Mutating a minibinder against mouse cysteine-rich secretory protein 3

The starting design was an 81-residue minibinder with this sequence: MSESKYYLNLELPGKDGGYIRMIFYIGAESEEERKFAIEGIERVLRKWDKFKEMVKDYLSEEQLEKIRERLKRILEKLKSQ

Its target was mouse cysteine-rich secretory protein 3: QDNSQENSLEKLSTSKKSVQEEIVSKHNQLRRKVSPSGSDLLNMEWNYDAQVNAQQRADKCTFSHSPIELRTTNLKCGENLFMSSYLVPWSSVIQGWYNESKGLIFGVGPKQNVSVVGHHTQVVWKSNLQVACGVAECPENPLRYFYVCRYCPVLNYSGHYPSRPYLAYTARAPCASCPDRCEDGLCTKSCQYKDMSFWCKRLEYVCKHPGLKKRCLATCQC

In silico complex, binder last:
């Protein structure tokens, strides 16, 4: 059997469903055990639409963000980058980003001016819904391996840095903000629409009547 | 710049909601890990000009020299074990 570095890297390939599941599961595992506990963290899922683009980002082996790539994908997503001198399992990469929590005072910021906590903030940001990642070997780089994860949507809707970047979630009991949409301590994706009347869920065929449908958008479009 | 038992971390904030993290493996629980860490750090120091080019938009020359000095000290410590 070939002992090349490509065989080891192929084990980490995010084109594989098992790897995608490991990445998502690790993120959700960490989001479930945040301290303090959080009431409004979404259960994350893989972003199949951005998968190839995330891998293409990794394959470029360039450290700086590219505005062209963001513009081309028409996606506004946050990004965690990881470079390493050796192959690291995805679970360890994600754990490493999360472990910056040891340098954080929740809601306030880094314990010391030089402490780095931004990767942790990205991992536990309450409104993160989707993640897509890629990994590449970059033999011309000083650090041989380059990992990328993109988190959608970006930490804020307009591209502004959030006014409270260290308040990634609401510090309350798990799912307290989503009691009807809770799965093992994380909130499931919510509907962006609301029903105007409580009878919306009790009427059959309400979505086939335009007048009733307008009152029952959550029932009909979620 | 921050440091744990196994990793030296550099985090550079992005302007558009992204964060950039570079991790140098510096762990030394076993002799194999120590040798891995040594090789990785030596590679970065050998390719220092390439490293500076990669991060020039994020770090000043003063910050880069501090990182270089820290890597040299870690390398010396790993080699003395």

Nothing was measured in the lab: every structure was predicted, and every outcome was judged from the computed interface.

The binder's second strand lay along a target strand, forming backbone hydrogen bonds with the target's Leu81 and Met83. Its side chains reached the target's Phe63, Phe82, Tyr86, Glu100 and Leu143, while the binder's first helix covered the target loop around Pro142. This design was the first baseline, meaning the best design so far, on which each round was built and against which it was compared.

1. Met54Tyr replaced a methionine in the binder's helix that rested against the target's Phe63, Met83 and Pro142. The variant performed about like the baseline in silico and was not kept. Its placement on the target could not be predicted reliably, so the tyrosine's contacts remained unknown.

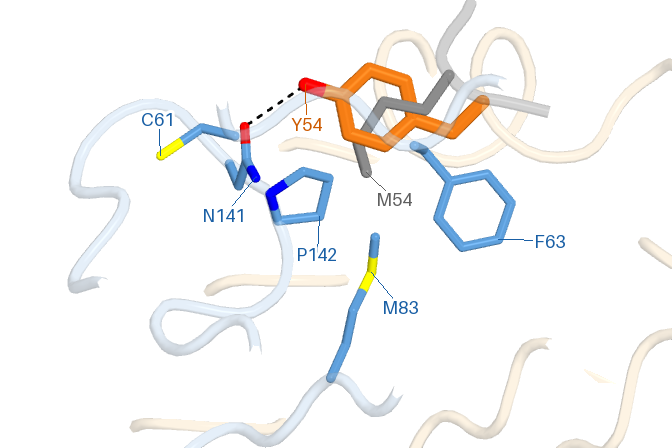
Met54Tyr, with the old side chain in gray, the new one in orange, and target residues including Phe63, Met83 and Pro142 in blue. Only one of the repeated predictions is pictured each time, with dashes for its possible hydrogen bonds; the text follows the consensus of the predictions, so the two can differ.

2. Ile20Val shortened a second-strand side chain that touched the target's Phe63 and Leu81. The computed result was a tie, and isoleucine stayed. In a shifted pose, the valine only grazed the target's Ser64 and His65. Binder Tyr19 lost its backbone pairing with target Leu81 while binder Tyr7 reached target Phe82, so losses and gains may have cancelled.

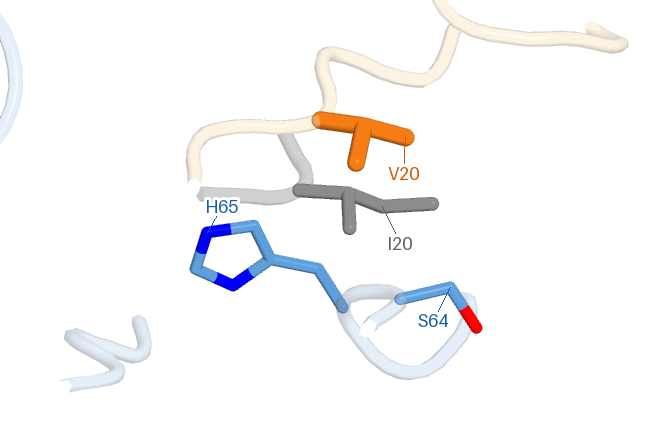
Ile20Val near target Ser64 and His65, with the old binder overlaid on the new pose.

3. Tyr25Trp enlarged a second-strand ring that leaned on the target's Tyr86. It made no appreciable difference in silico and was set aside. Tryptophan kept that contact and added a hydrogen bond from its backbone to target Ser85, but a larger aromatic surface apparently offered little.

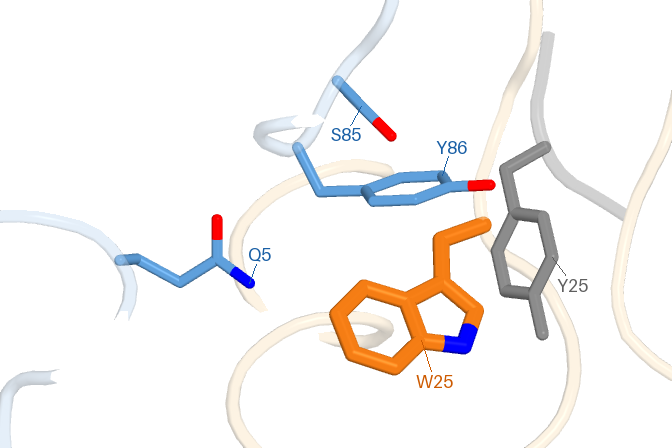
Tyr25Trp with target Gln5, Ser85 and Tyr86.

4. Ser2Tyr/Leu12Val changed a loop residue and a first-strand residue, neither in consistent contact with the target. The pair matched the baseline in silico, and neither mutation was retained. Binder Tyr2 settled among the target's Phe106, Val108, Pro110 and Val116 and hydrogen-bonded to its Ser115, while binder Val12 found no lasting partner. The pose moved and binder Tyr19 and Arg21 lost hydrogen bonds, perhaps offsetting the new patch.

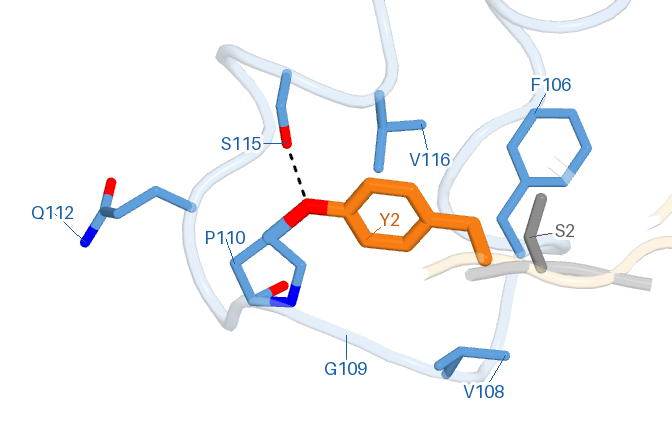
Ser2Tyr with target residues including Phe106, Val108, Pro110, Ser115 and Val116.

5. Gly17Tyr put a ring on the second strand where glycine had only brushed the target's Glu79 and Gln122. This variant slightly outperformed the baseline in silico and took its place. The tyrosine lay against target Val154 and the stretch from Gly159 to Pro162, hydrogen-bonding to the backbone there. These contacts may have narrowly outweighed the salt bridge between binder Arg21 and target Glu100, which was lost as the pose shifted.

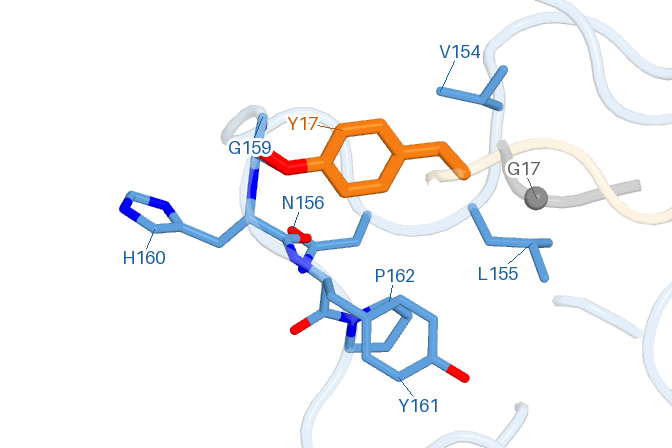
Gly17Tyr with target residues including Val154, Gly159, His160, Tyr161 and Pro162.

6. Phe24Ile swapped a second-strand ring resting on the target's Leu143 for a branched aliphatic side chain. The prediction was essentially unchanged, so the baseline stood. Isoleucine made only glancing contact with target Ser85 and Leu143. The binder repositioned, and new hydrogen bonds from its Tyr7 to target Tyr86 and its Asp16 to target Tyr161 may have compensated.

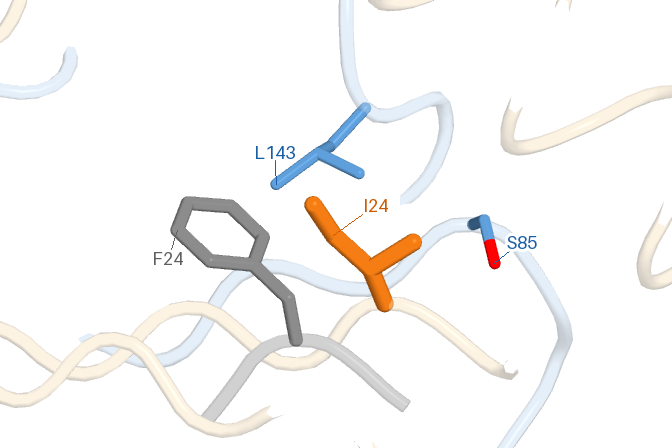
Phe24Ile near target Ser85 and Leu143, with the old binder superimposed on the new pose.

7. Arg21Asn altered a second-strand residue that now paired with the backbone of target Leu81 and contacted target His119. In silico it came out level with the baseline, and arginine remained. In an altered pose, asparagine paired with both Leu81 and Met83 of the target and hydrogen-bonded to its Trp97 and His119. Strand pairing uses main-chain atoms, which may explain why such a different side chain was tolerated.

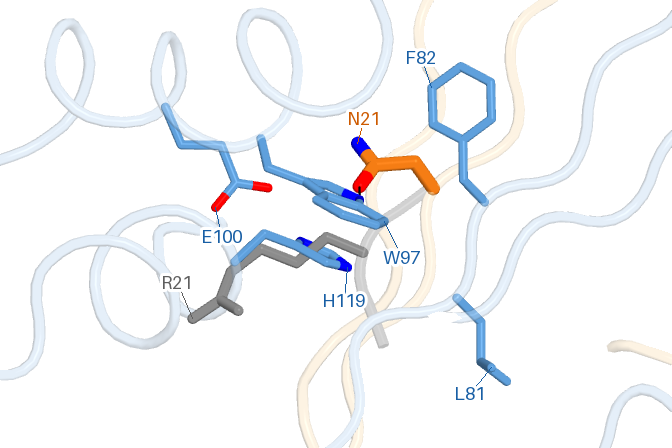
Arg21Asn with target Leu81, Phe82, Trp97, Glu100 and His119, the old binder overlaid on the new pose.

8. Asn9Leu made a first-strand position hydrophobic where asparagine had no regular target partner. The variant neither outperformed nor underperformed the baseline in silico and was dropped. Although the pose changed, leucine also stayed out of the interface, a plausible reason for the flat result.

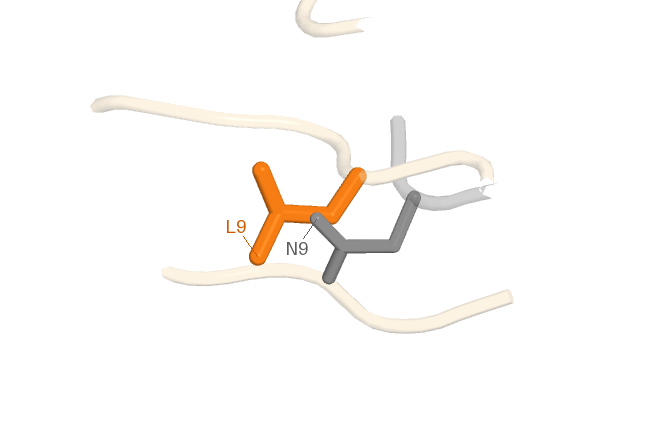
Asn9Leu, with the old binder overlaid on the new pose and no target residue near enough to draw.

9. Tyr25Lys exchanged the ring lying against target Tyr86 for a flexible, positively charged side chain. It outperformed the baseline in silico and was carried forward alongside Gly17Tyr. Lysine still touched target Tyr86, and its backbone bonded to target Ser85. As the pose shifted, binder Tyr7, Arg21 and Ile23 gained contacts with target Tyr86, Phe82 and Ser84, respectively. Tryptophan had made the same backbone bond without benefit, so the gain more likely came from a slender side chain letting its neighbors settle.

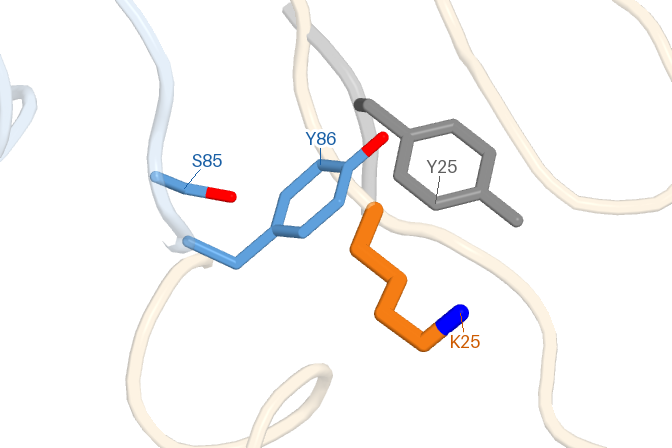
Tyr25Lys beside target Ser85 and Tyr86, with the old binder superimposed on the new pose.

10. Tyr17Gly/Phe24Ile removed two binder rings: Tyr17, by now paired with the backbone of target Glu79 and touching target Val154, and Phe24, which lay on target Leu143. Together the mutations outperformed the baseline in silico, and both were kept. The restored glycine hardly reached Glu79, while isoleucine maintained the Leu143 contact. The contacts did not explain the gain, and neither mutation could take sole credit. On earlier baselines Phe24Ile had been neutral and Tyr17 mildly helpful, suggesting that their effects depended on context.

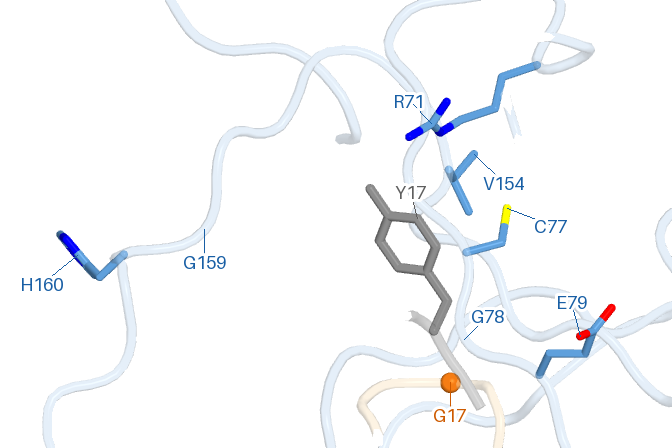
Tyr17Gly with target residues including Glu79, Val154, Gly159 and His160.

11. Ile23Val trimmed a second-strand residue that touched the target's Phe82 and Ser84 and paired with the backbone of its Met83 and Ser85. No clear computed change followed, and the baseline was retained. Valine preserved that pairing and the Phe82 contact while reaching target Tyr86. Both side chains are beta-branched and suit strands, which probably made them interchangeable.

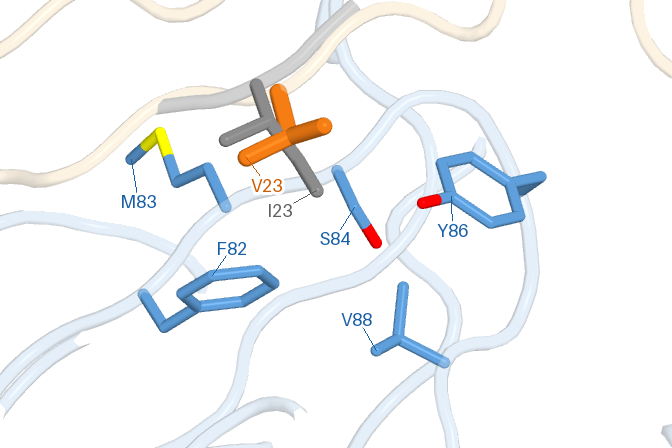
Ile23Val with target Phe82, Met83, Ser84, Tyr86 and Val88.

12. Gly18Pro/Ile23Val combined the same trim beside target Phe82 with proline in place of a strand glycine that skimmed target His65 and Glu79. The pair underperformed in silico and was discarded. Proline met the target's Val114, Gly118 and Leu155, and valine paired with target Leu81 and Met83, a slip of two residues along the strand. Since valine alone had been neutral, proline was the likely cause, by itself or in combination. It lacks an amide hydrogen and restricts the backbone, both awkward for strand pairing.

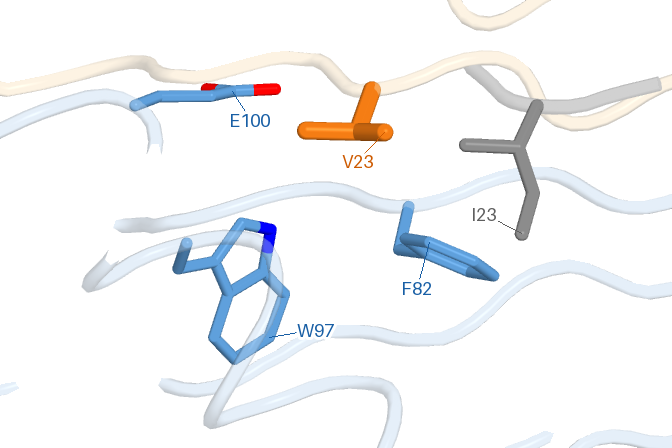
Ile23Val with target Phe82, Trp97 and Glu100, the old binder overlaid on the new pose.

13. Ile20Ala/Phe36Glu changed the strand isoleucine lying on target Phe63 and Leu81 and a helix phenylalanine with no persistent target contact. The variant drew even with the baseline in silico and went no further. Alanine kept Phe63 and a backbone hydrogen bond to target His119 but lost Leu81, while glutamate reached target Tyr86. The two effects may have been small or may have offset each other.

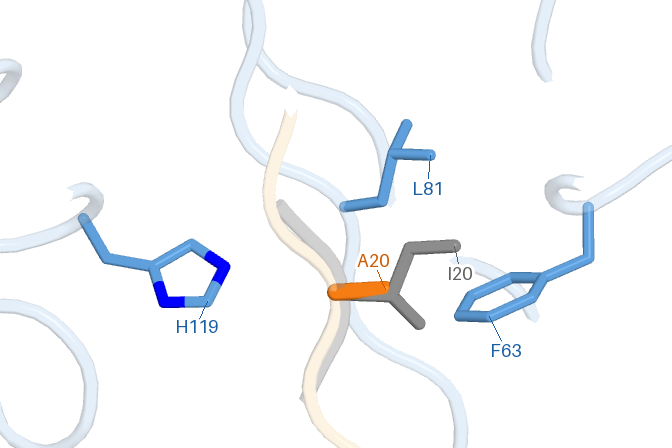
Ile20Ala with target Phe63, Leu81 and His119.

14. Ile20Leu moved the branch point of the same side chain, which sat against target Phe63 and Leu81. Computed performance held steady, leaving isoleucine in place. Leucine gave up Phe63 but lay along the target's Leu81, Phe82 and Met83, apparently trading one hydrophobic contact for others of similar value.

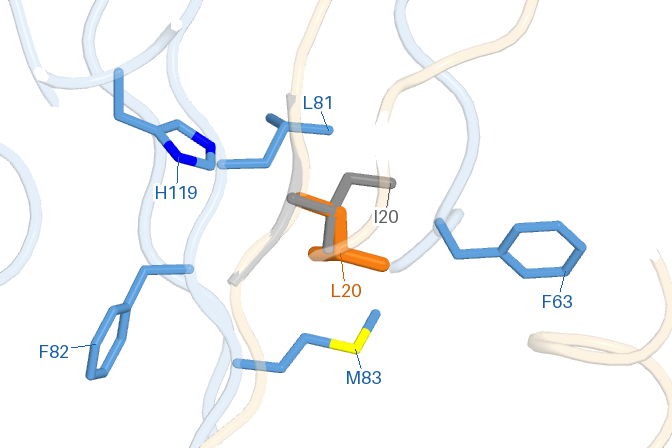
Ile20Leu with target Phe63, Leu81, Phe82, Met83 and His119.

15. Glu11Ser replaced a first-strand glutamate that touched the target's Glu100 and Val116. In silico, the serine variant outperformed the baseline, and it became the new one. Serine retained the Val116 contact without placing a negative charge beside Glu100. Relief of repulsion between the two carboxylates was the likeliest explanation, since no new contact appeared.

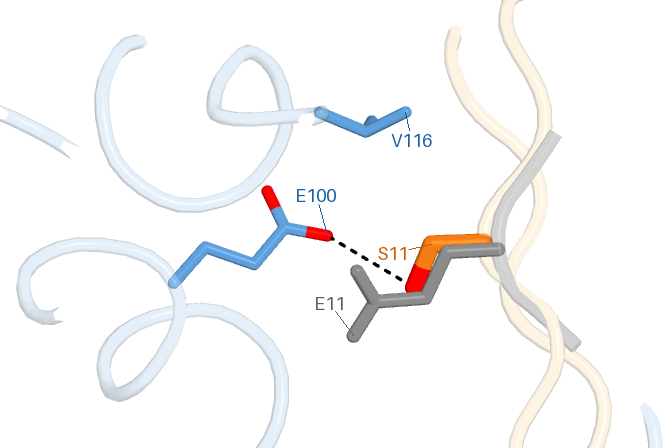
Glu11Ser with target Glu100 and Val116.

16. Ile23Val was tried on this baseline, where isoleucine contacted the target's Phe82, Ser84 and Tyr86. The two designs were on a par in silico, so isoleucine stayed. Valine lost Ser84 but kept both aromatic neighbors and the backbone bonds to target Met83 and Ser85, again suggesting that the extra carbon mattered little.

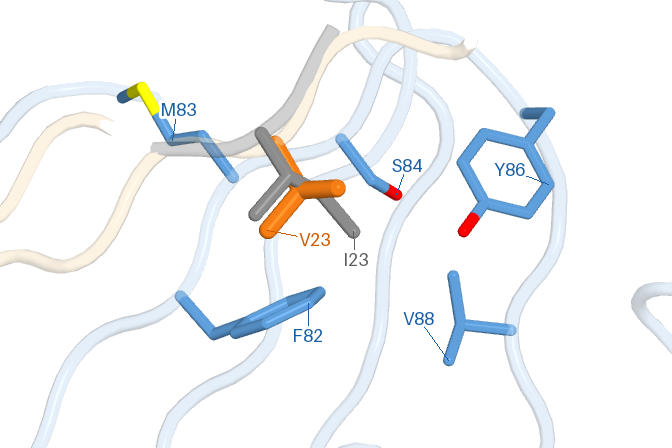
Ile23Val among target Phe82, Met83, Ser84, Tyr86 and Val88.

17. Lys47Leu removed a charge from the binder's helix, where lysine stretched across the target's Glu140, Asn141 and Pro142. The prediction scarcely moved, and the mutation was not adopted. Leucine touched only Pro142, which binder Val44 no longer reached. New contacts from binder Pro13, Lys15 and Asp16 may have made up the difference.

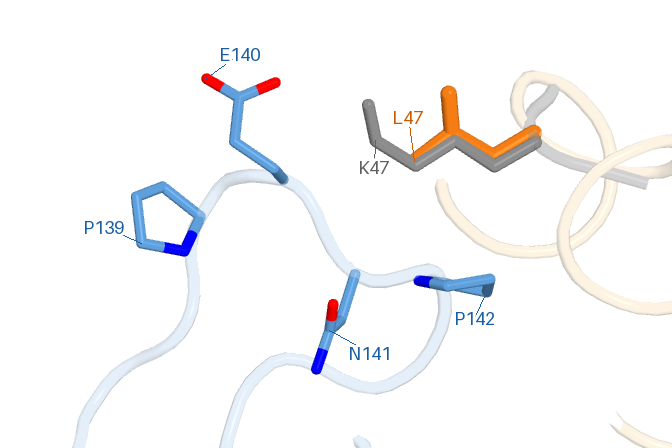
Lys47Leu with target Pro139, Glu140, Asn141 and Pro142.

The best design overall came from round 15 and differed from the start by Glu11Ser/Phe24Ile/Tyr25Lys, position 17 having returned to glycine. It outperformed the starting design by a wide margin in silico, although its interface was predicted with only moderate confidence.

Its sequence was: MSESKYYLNLSLPGKDGGYIRMIIKIGAESEEERKFAIEGIERVLRKWDKFKEMVKDYLSEEQLEKIRERLKRILEKLKSQ

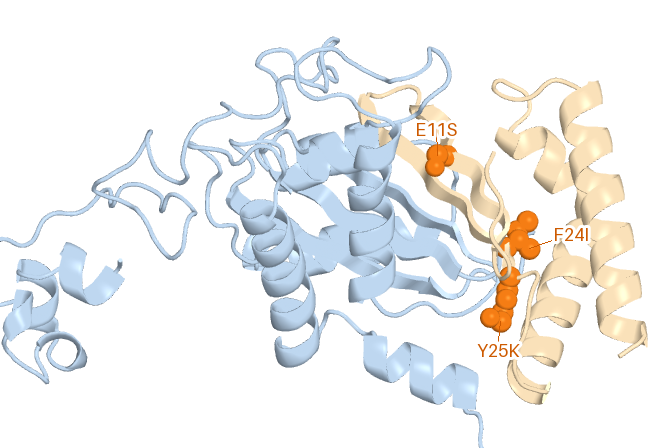
The whole final complex, with the target in pale blue, the binder in pale orange and the side chains that differ from the start as orange spheres.

Against this target, the predictions favored a binder strand, positions 19 to 25, that hydrogen-bonded through its backbone to the target's Leu81, Met83 and Ser85. Hydrophobic binder residues at 20, 22, 23 and 24 covered the target's Phe63, Leu81, Phe82 and Leu143, with leucine tolerated at 20 and valine at 23. Binder Tyr19 and Arg21 extended the interface toward target His119 and Trp97. On the helix, binder Val44, Phe51 and Met54, together with the long side chains of Arg43, Lys47 and Lys50, surrounded target Pro142, and no mutation tried there improved the prediction.

The predictions also preferred small, neutral serine at binder position 11 and flexible lysine over tyrosine at 25, with glycine at 17 and isoleucine at 24 supported only as a pair. They argued against an acidic side chain beside target Glu100 and, probably, against proline in the pairing strand. Added contacts alone were a poor guide, since many came with losses elsewhere and no computed gain.